# A minibinder against a CRISPR-associated protein from Bacteroidota

Target sequence: MLLNLSNHPSSSWPESQVKAATHQYQTVDDLPFPQINPEWDDDQIEQLAEEYEIKIRKINPQAVHLMGEMTFTFKLVNRLKSIGIPCIASTTERIATEDSNGNKTSVFQFVRFRTY

Starting binder: MSRRDRLTPDQQELLENFRQFAREQWDYARAGDTGPGDADPSDFPGYDITDDASFDEMFARFERQLRA

Here is the predicted structure of the unmutated complex.
Amino acid sequence: MLLNLSNHPSSSWPESQVKAATHQYQTVDDLPFPQINPEWDDDQIEQLAEEYEIKIRKINPQAVHLMGEMTFTFKLVNRLKSIGIPCIASTTERIATEDSNGNKTSVFQFVRFRTY
Amino acid sequence: MSRRDRLTPDQQELLENFRQFAREQWDYARAGDTGPGDADPSDFPGYDITDDASFDEMFARFERQLRA
Repeated sequence: MLLNLSNHPSSSWPESQVKAATHQYQTVDDLPFPQINPEWDDDQIEQLAEEYEIKIRKINPQAVHLMGEMTFTFKLVNRLKSIGIPCIASTTERIATEDSNGNKTSVFQFVRFRTY
Repeated sequence: MSRRDRLTPDQQELLENFRQFAREQWDYARAGDTGPGDADPSDFPGYDITDDASFDEMFARFERQLRA
């Protein structure tokens, strides 16, 4: 089971991303990314990362898909790797397109998972 | 002896991989384009998304946290 800790629930993932996840991890469960108060200092962010490490250890996933606020993300990835839980992120490719009016637009296509 | 000399190979790999990820998300947030992570300036609190030196400052703090 892949644990998705991001603001994008797995139900909103493109089919290619869901297929990549289920091919490697069988299932995907969601854990909402916490709101990080911008007034918090480093110790408060560390305390939250400890709380999430404890939660995730009990869940015991094969890996954690983790994307969001960088200060929390870094602390949690460091903690999870130190207890042997792999962490991954999604990569995308920007595809420039043109609509029927000649306007340039960008579409992001899922490419792969990348390990932290 | 500095704490920096005690980084493990796994910690060094983490810094390299996270720097690549953080740079990609930083560039998406700066451009106003969102990828699958919905990169936004609020993902980098206390840093100036328009200033490359600010990215280096943020990443230097991540490195120091491994030594704390």

All structures and binding outcomes here are computed predictions, and none comes from an experiment.

## The helical face and the central loop

Following L15N/F21L/Q65E/L66Q, the binder is predicted to hold the target less tightly than the starting design, which remains the incumbent. In binder helix 1, Asn15 only grazes target Phe74, and Leu21 loses the phenyl ring's contacts with target Met67 and Met70. In helix 2, Glu65 forms a salt bridge with target Lys75 and Gln66 a hydrogen bond with target Asn78. Lost nonpolar packing may outweigh these polar gains.

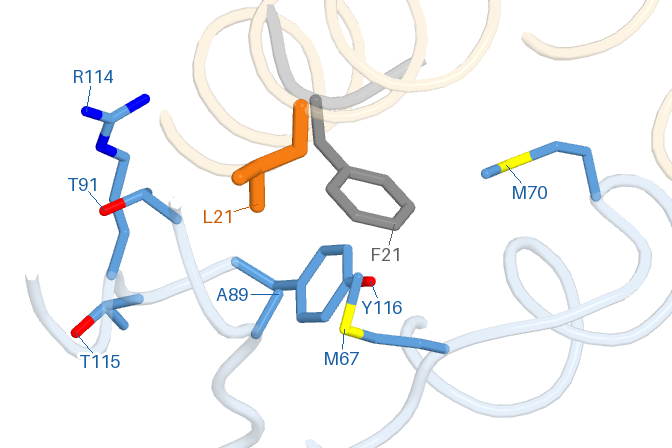
F21L with target residues including Met67, Met70 and Tyr116; the old side chain is gray, the new one orange and the target's residues blue. Throughout, dashed lines are the polar contacts of just the one model drawn; the text goes by what most predictions agree on, which may be fewer bonds.

Per the model, F21Y probably enhances recognition of the target, and it is carried forward. Tyr21 keeps the ring's packing against target Met67, Met70, Ala89 and Tyr116 and adds a hydrogen bond to the backbone of target Gly68. Binder Asn17 also gains one to the backbone of target Tyr116. The site seems to suit an aromatic ring with a polar tip.

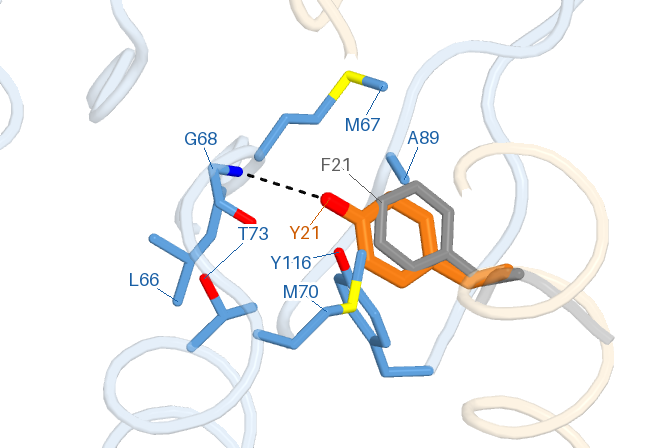
F21Y with target Met67, Gly68, Met70, Ala89 and Tyr116.

With G37N/D38V/P45G, predicted binding goes up, and this loop variant becomes the incumbent. Where glycine made little contact, Asn37 hydrogen-bonds to target Gln17 and packs against target Met67 and Ser90. Residue 38 moves from target His8 to Phe108, a natural partner for valine. Gly45 replaces proline's packing on target Glu69 with a backbone hydrogen bond. No one mutation can take the credit, and the gain comes despite Tyr21 losing its bond to target Gly68.

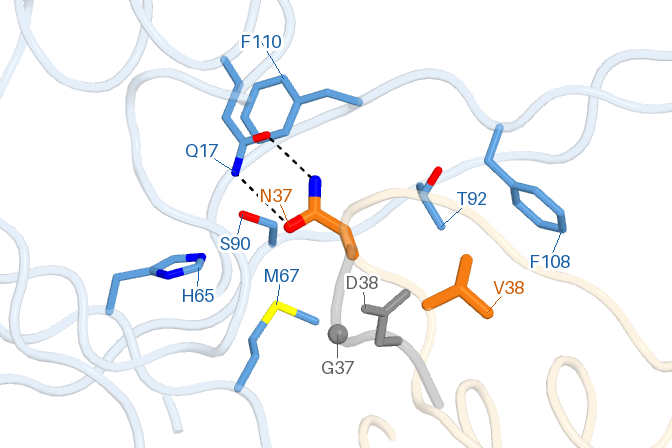
G37N and D38V with target Gln17, Met67, Ser90 and Phe108.

If L15V/N17K/Y28W/G45H is engineered into the incumbent, the target is expected to find it a looser partner. The shorter Val15 no longer reaches target Phe74, and Lys17 hydrogen-bonds to target Thr115 in place of asparagine's bond to its backbone. Trp28 spreads onto target Glu93 and Arg94 but drops the hydrogen bond to Thr92. His45 reaches target Pro38, Trp40, Ile45 and Thr71, yet the wider footprint brings no net benefit.

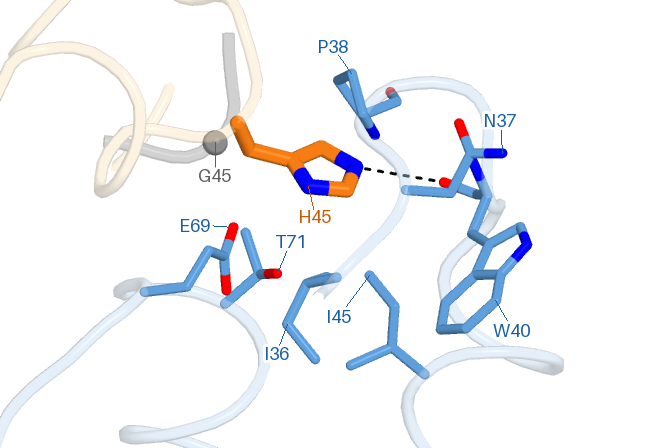
G45H with target Pro38, Trp40, Ile45, Glu69 and Thr71.

For L15V/Y21W/T34Y, the computed call is worse. Val15 again falls short of target Phe74. Trp21 keeps the same partners as tyrosine, and Tyr34 in the loop, like threonine, merely brushes target Phe108. The larger rings apparently add nothing to offset the shortened side chain at position 15.

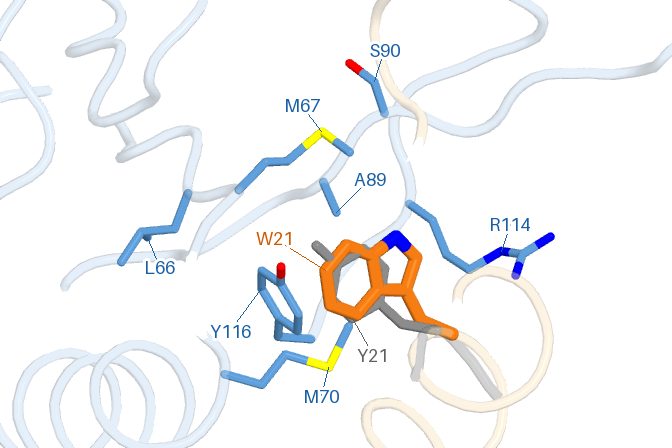
Y21W with target Met67, Met70, Ala89 and Tyr116.

Following Y28F/D33A/P36I, the binder is predicted to hold the target more tightly, and all three mutations are kept. Phe28 in helix 1 gives up its contacts with target Thr92, and Ala33 in the loop gives up a salt bridge with target Arg94, but both still rest on target Phe108. Ile36 packs against target His8, Ser12 and Trp13, where proline scarcely touched His8. A less polar surface may suit these aromatic neighbors.

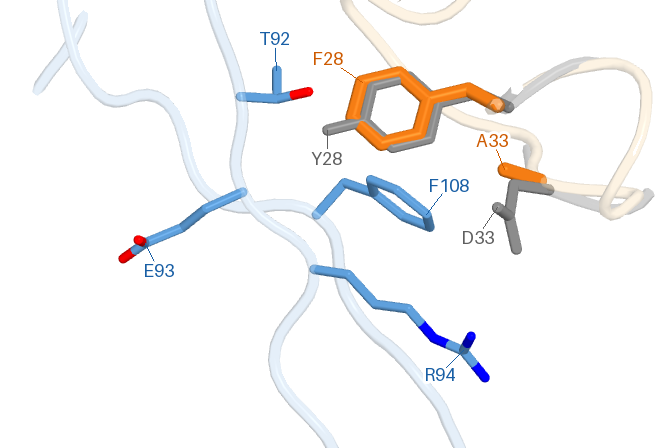
Y28F and D33A with target Thr92, Arg94 and Phe108.

## The flanks and center of the helical face

Per the model, E13A/L15I/R61Y probably impairs recognition, so the incumbent stands. Ala13 loses only a marginal contact with target Lys81, and Ile15 still meets target Phe74. In helix 2, Tyr61 replaces arginine's salt bridge to target Asp42 with a neutral hydrogen bond, while binder Gln65 loses its own bond to that aspartate. Poorer pairing with the carboxylate is a plausible cause.

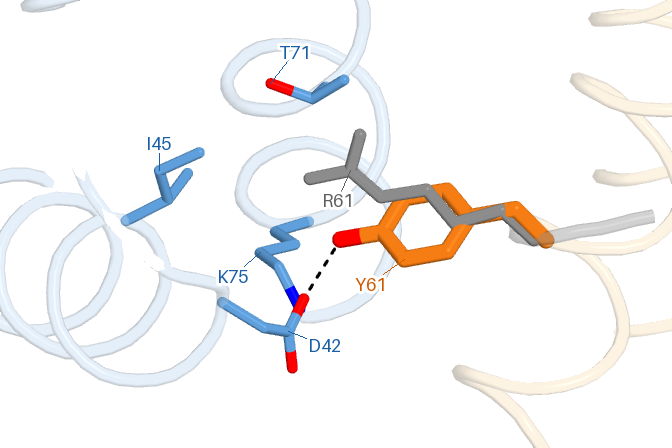
R61Y with target Asp42, Ile45, Thr71 and Lys75.

With D10N/E13R/Y21R, predicted binding goes down. Binder positions 10 and 13 lose their faint contacts with target Lys81. Arg21 hydrogen-bonds to target Tyr116 but leaves Met70, and binder Leu14 slips off target Val77 and Lys81. A flexible, charged chain is probably a poor substitute for a ring on this largely nonpolar patch.

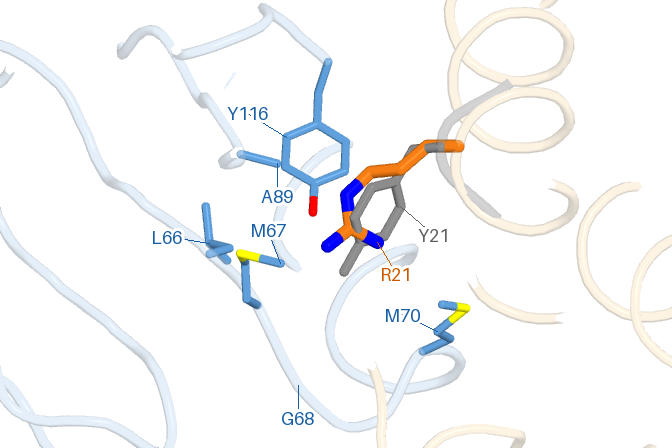
Y21R with target Met67, Met70, Ala89 and Tyr116.

If A22L/G45K/F62Y is introduced, the target is expected to find the binder a far looser partner. Leu22 touches target Met70, as alanine did, and Tyr62 keeps its packing while adding hydrogen bonding to target Thr71. Lys45, however, loses the backbone bond to target Glu69, and binder Asp43 stops packing on target Gly68 and Glu69. A displaced loop could account for the drop, though crowding by Leu22 or burial of the Tyr62 hydroxyl may contribute.

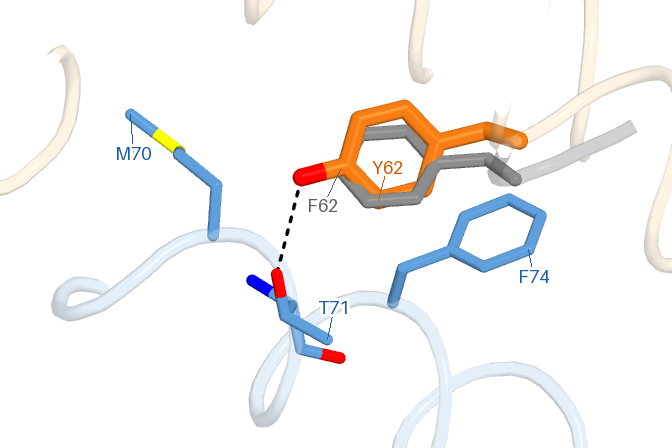
F62Y with target Met70, Thr71 and Phe74.

## Helix 1 and the target's C-terminal strands

For N17D/Q20L/F28R, the computed call is worse. Asp17 loses the hydrogen bonds to the backbone of target Thr115 and Tyr116, perhaps because a carboxylate cannot donate them as an amide can. Leu20 gains packing on target Arg114. Arg28 hydrogen-bonds to target Thr92 but abandons Phe108, a trade that may also be costly.

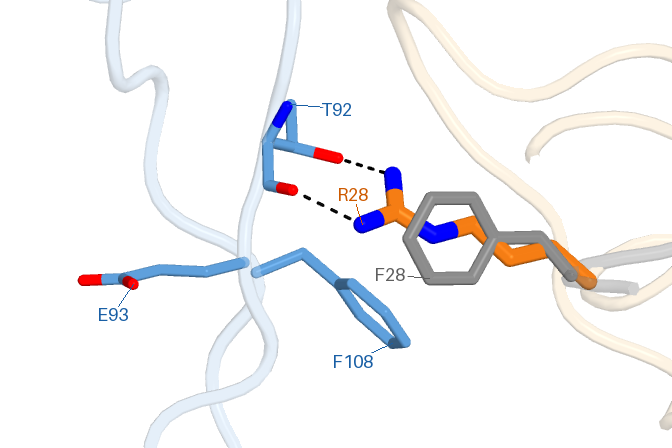
F28R with target Thr92, Glu93 and Phe108.

Following E16R/Q20R/I36P, the binder is predicted to hold the target about as tightly as the incumbent, which stays. Position 16 has no lasting contact either way, and Arg20 packs against target Arg114 despite their shared charge. Pro36 touches target His8 but not Ser12 or Trp13. Isoleucine's extra packing thus seems dispensable, at least alongside these arginines.

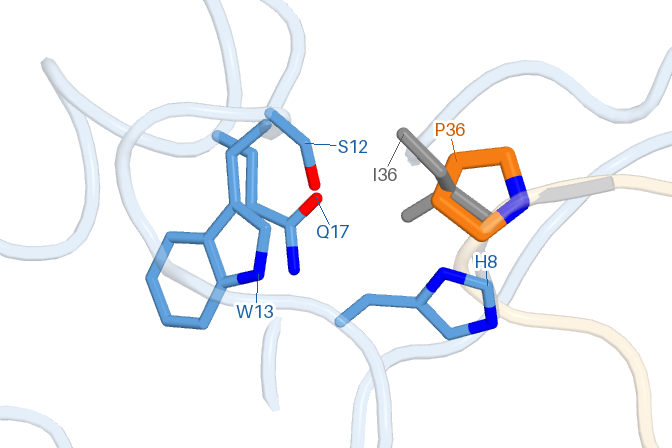
I36P with target His8, Ser12, Trp13 and Gln17.

Per the model, Q20R alone probably leaves recognition intact, and it is not adopted. Binder Gln20 only skims target Arg114, and arginine puts a second positive charge nearby. The lack of a clear penalty suggests that the side chains have room to avoid each other.

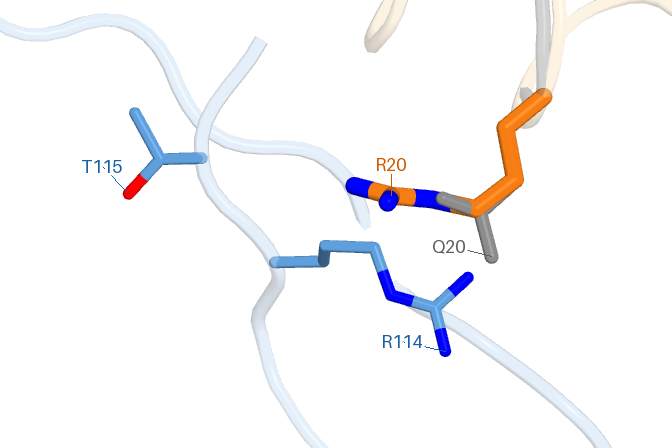
Q20R with target Arg114 and Thr115.

With Y21R alone, predicted binding goes down. Arg21 hydrogen-bonds to the backbone of target Ser90, but loses both target Met67 and Met70 and approaches the like charge of Arg114. Binder Asn17 also loses its bond to the backbone of target Tyr116. This variant shows that the mutation is unfavorable by itself, probably because the methionines lose their aromatic cover.

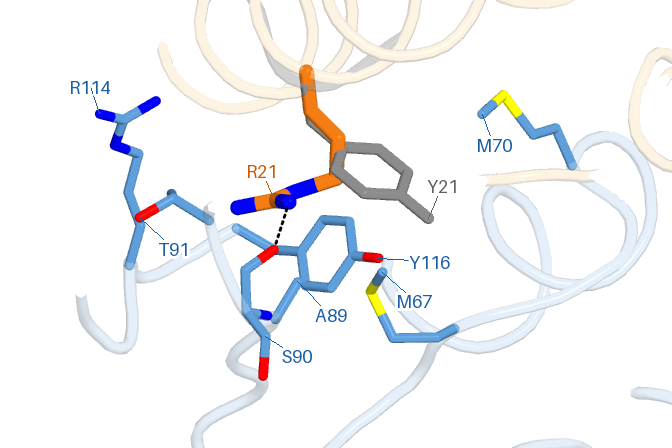
Y21R with target Met67, Met70, Ser90, Arg114 and Tyr116.

If Y21H/Q25Y/F28I is built into the incumbent, the target is expected to find it a looser partner. His21 keeps tyrosine's partners and hydrogen-bonds to target Tyr116, while Ile28 stays on target Phe108. Tyr25 shifts from target Met70 to Met67 and the Ser90 backbone, and binder Ala22 also leaves Met70. Thinner packing around that methionine may matter, though the contacts give no clear cause.

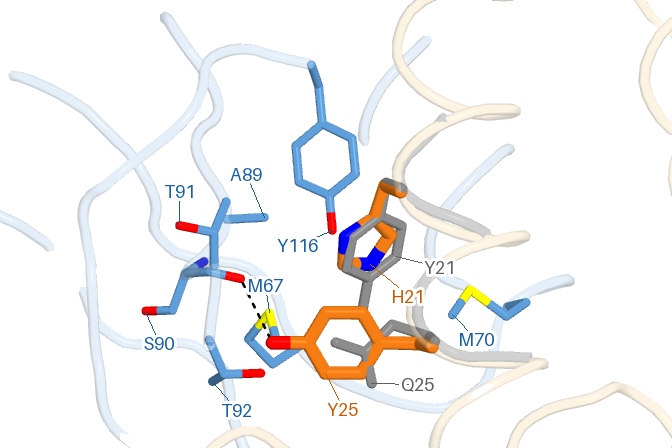
Y21H and Q25Y with target Met67, Met70, Ser90 and Tyr116.

## The rim and helix 2

For E13T, the computed call is no real difference, and the incumbent is retained. Binder Glu13 makes only glancing contact with target Lys81, and threonine makes no steady contact. That potential charge pair evidently contributes little.

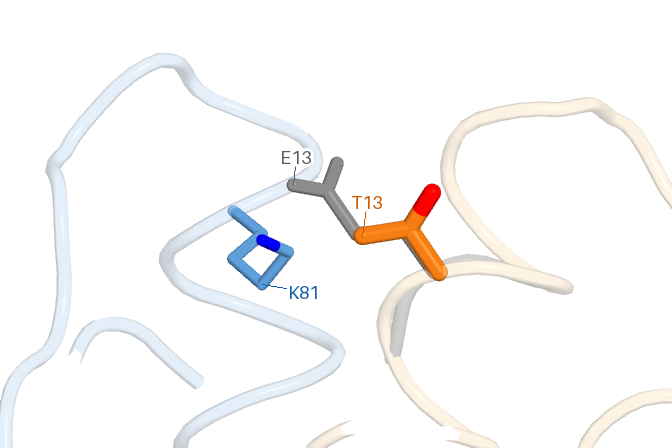
E13T with target Lys81.

Following D5K/S54A/F59M/Q65E, the binder is predicted to hold the target more tightly, and the variant becomes the incumbent. Binder positions 5, 54 and 59 have no stable target contact before or after. Glu65 exchanges a hydrogen bond to target Asp42 for a salt bridge with target Lys75, although it lies near the aspartate's like charge. The bridge may help, but it also formed in the unfavorable first variant, and the other mutations could act indirectly through the binder's fold.

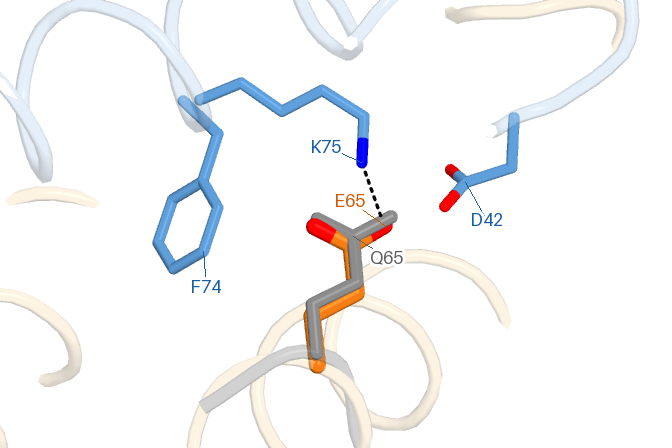
Q65E with target Asp42, Phe74 and Lys75.

## The complete interface

This last variant is the best overall, with a confidently modelled interface and predicted binding far better than at the start. It carries F21Y, G37N/D38V/P45G, Y28F/D33A/P36I and D5K/S54A/F59M/Q65E.

Final binder: MSRRKRLTPDQQELLENFRQYAREQWDFARAGATGINVADPSDFGGYDITDDAAFDEMMARFERELRA

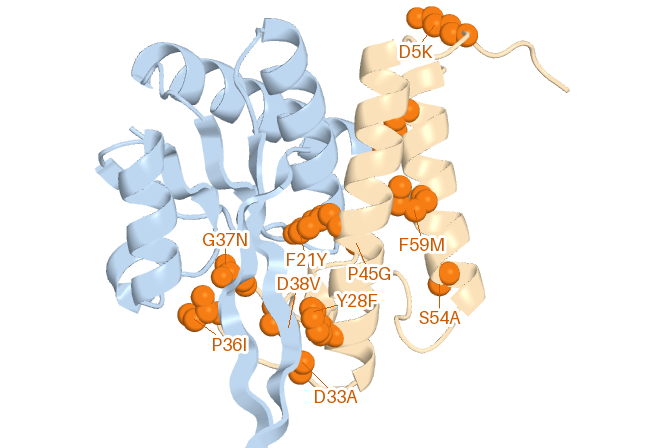
The whole final complex, with the target pale blue, the binder pale orange and side chains that differ from the start as orange spheres.

The predictions favor a nonpolar core over target Met70, Phe74 and Tyr116, supplied by binder Leu14, Leu15, Phe18, Tyr21, Phe44 and Phe62. Position 21 has the firmest evidence: by single mutation, tyrosine outperforms both phenylalanine and arginine.

The other preferences come from combined mutations and are less certain. They point to nonpolar binder residues at 28, 33 and 38 around target Phe108, amides at 17 and 37 for hydrogen bonding, and glycine at 45 beside target Glu69. At the edge, binder Arg61 and Glu65 complement target Asp42 and Lys75. Binder positions 13 and 20 tolerate the single substitutions tried.

The predictions argue against arginine at 21 and, more tentatively, against shortening Leu15, placing a large side chain at 45, or giving up core packing for an extra hydrogen bond.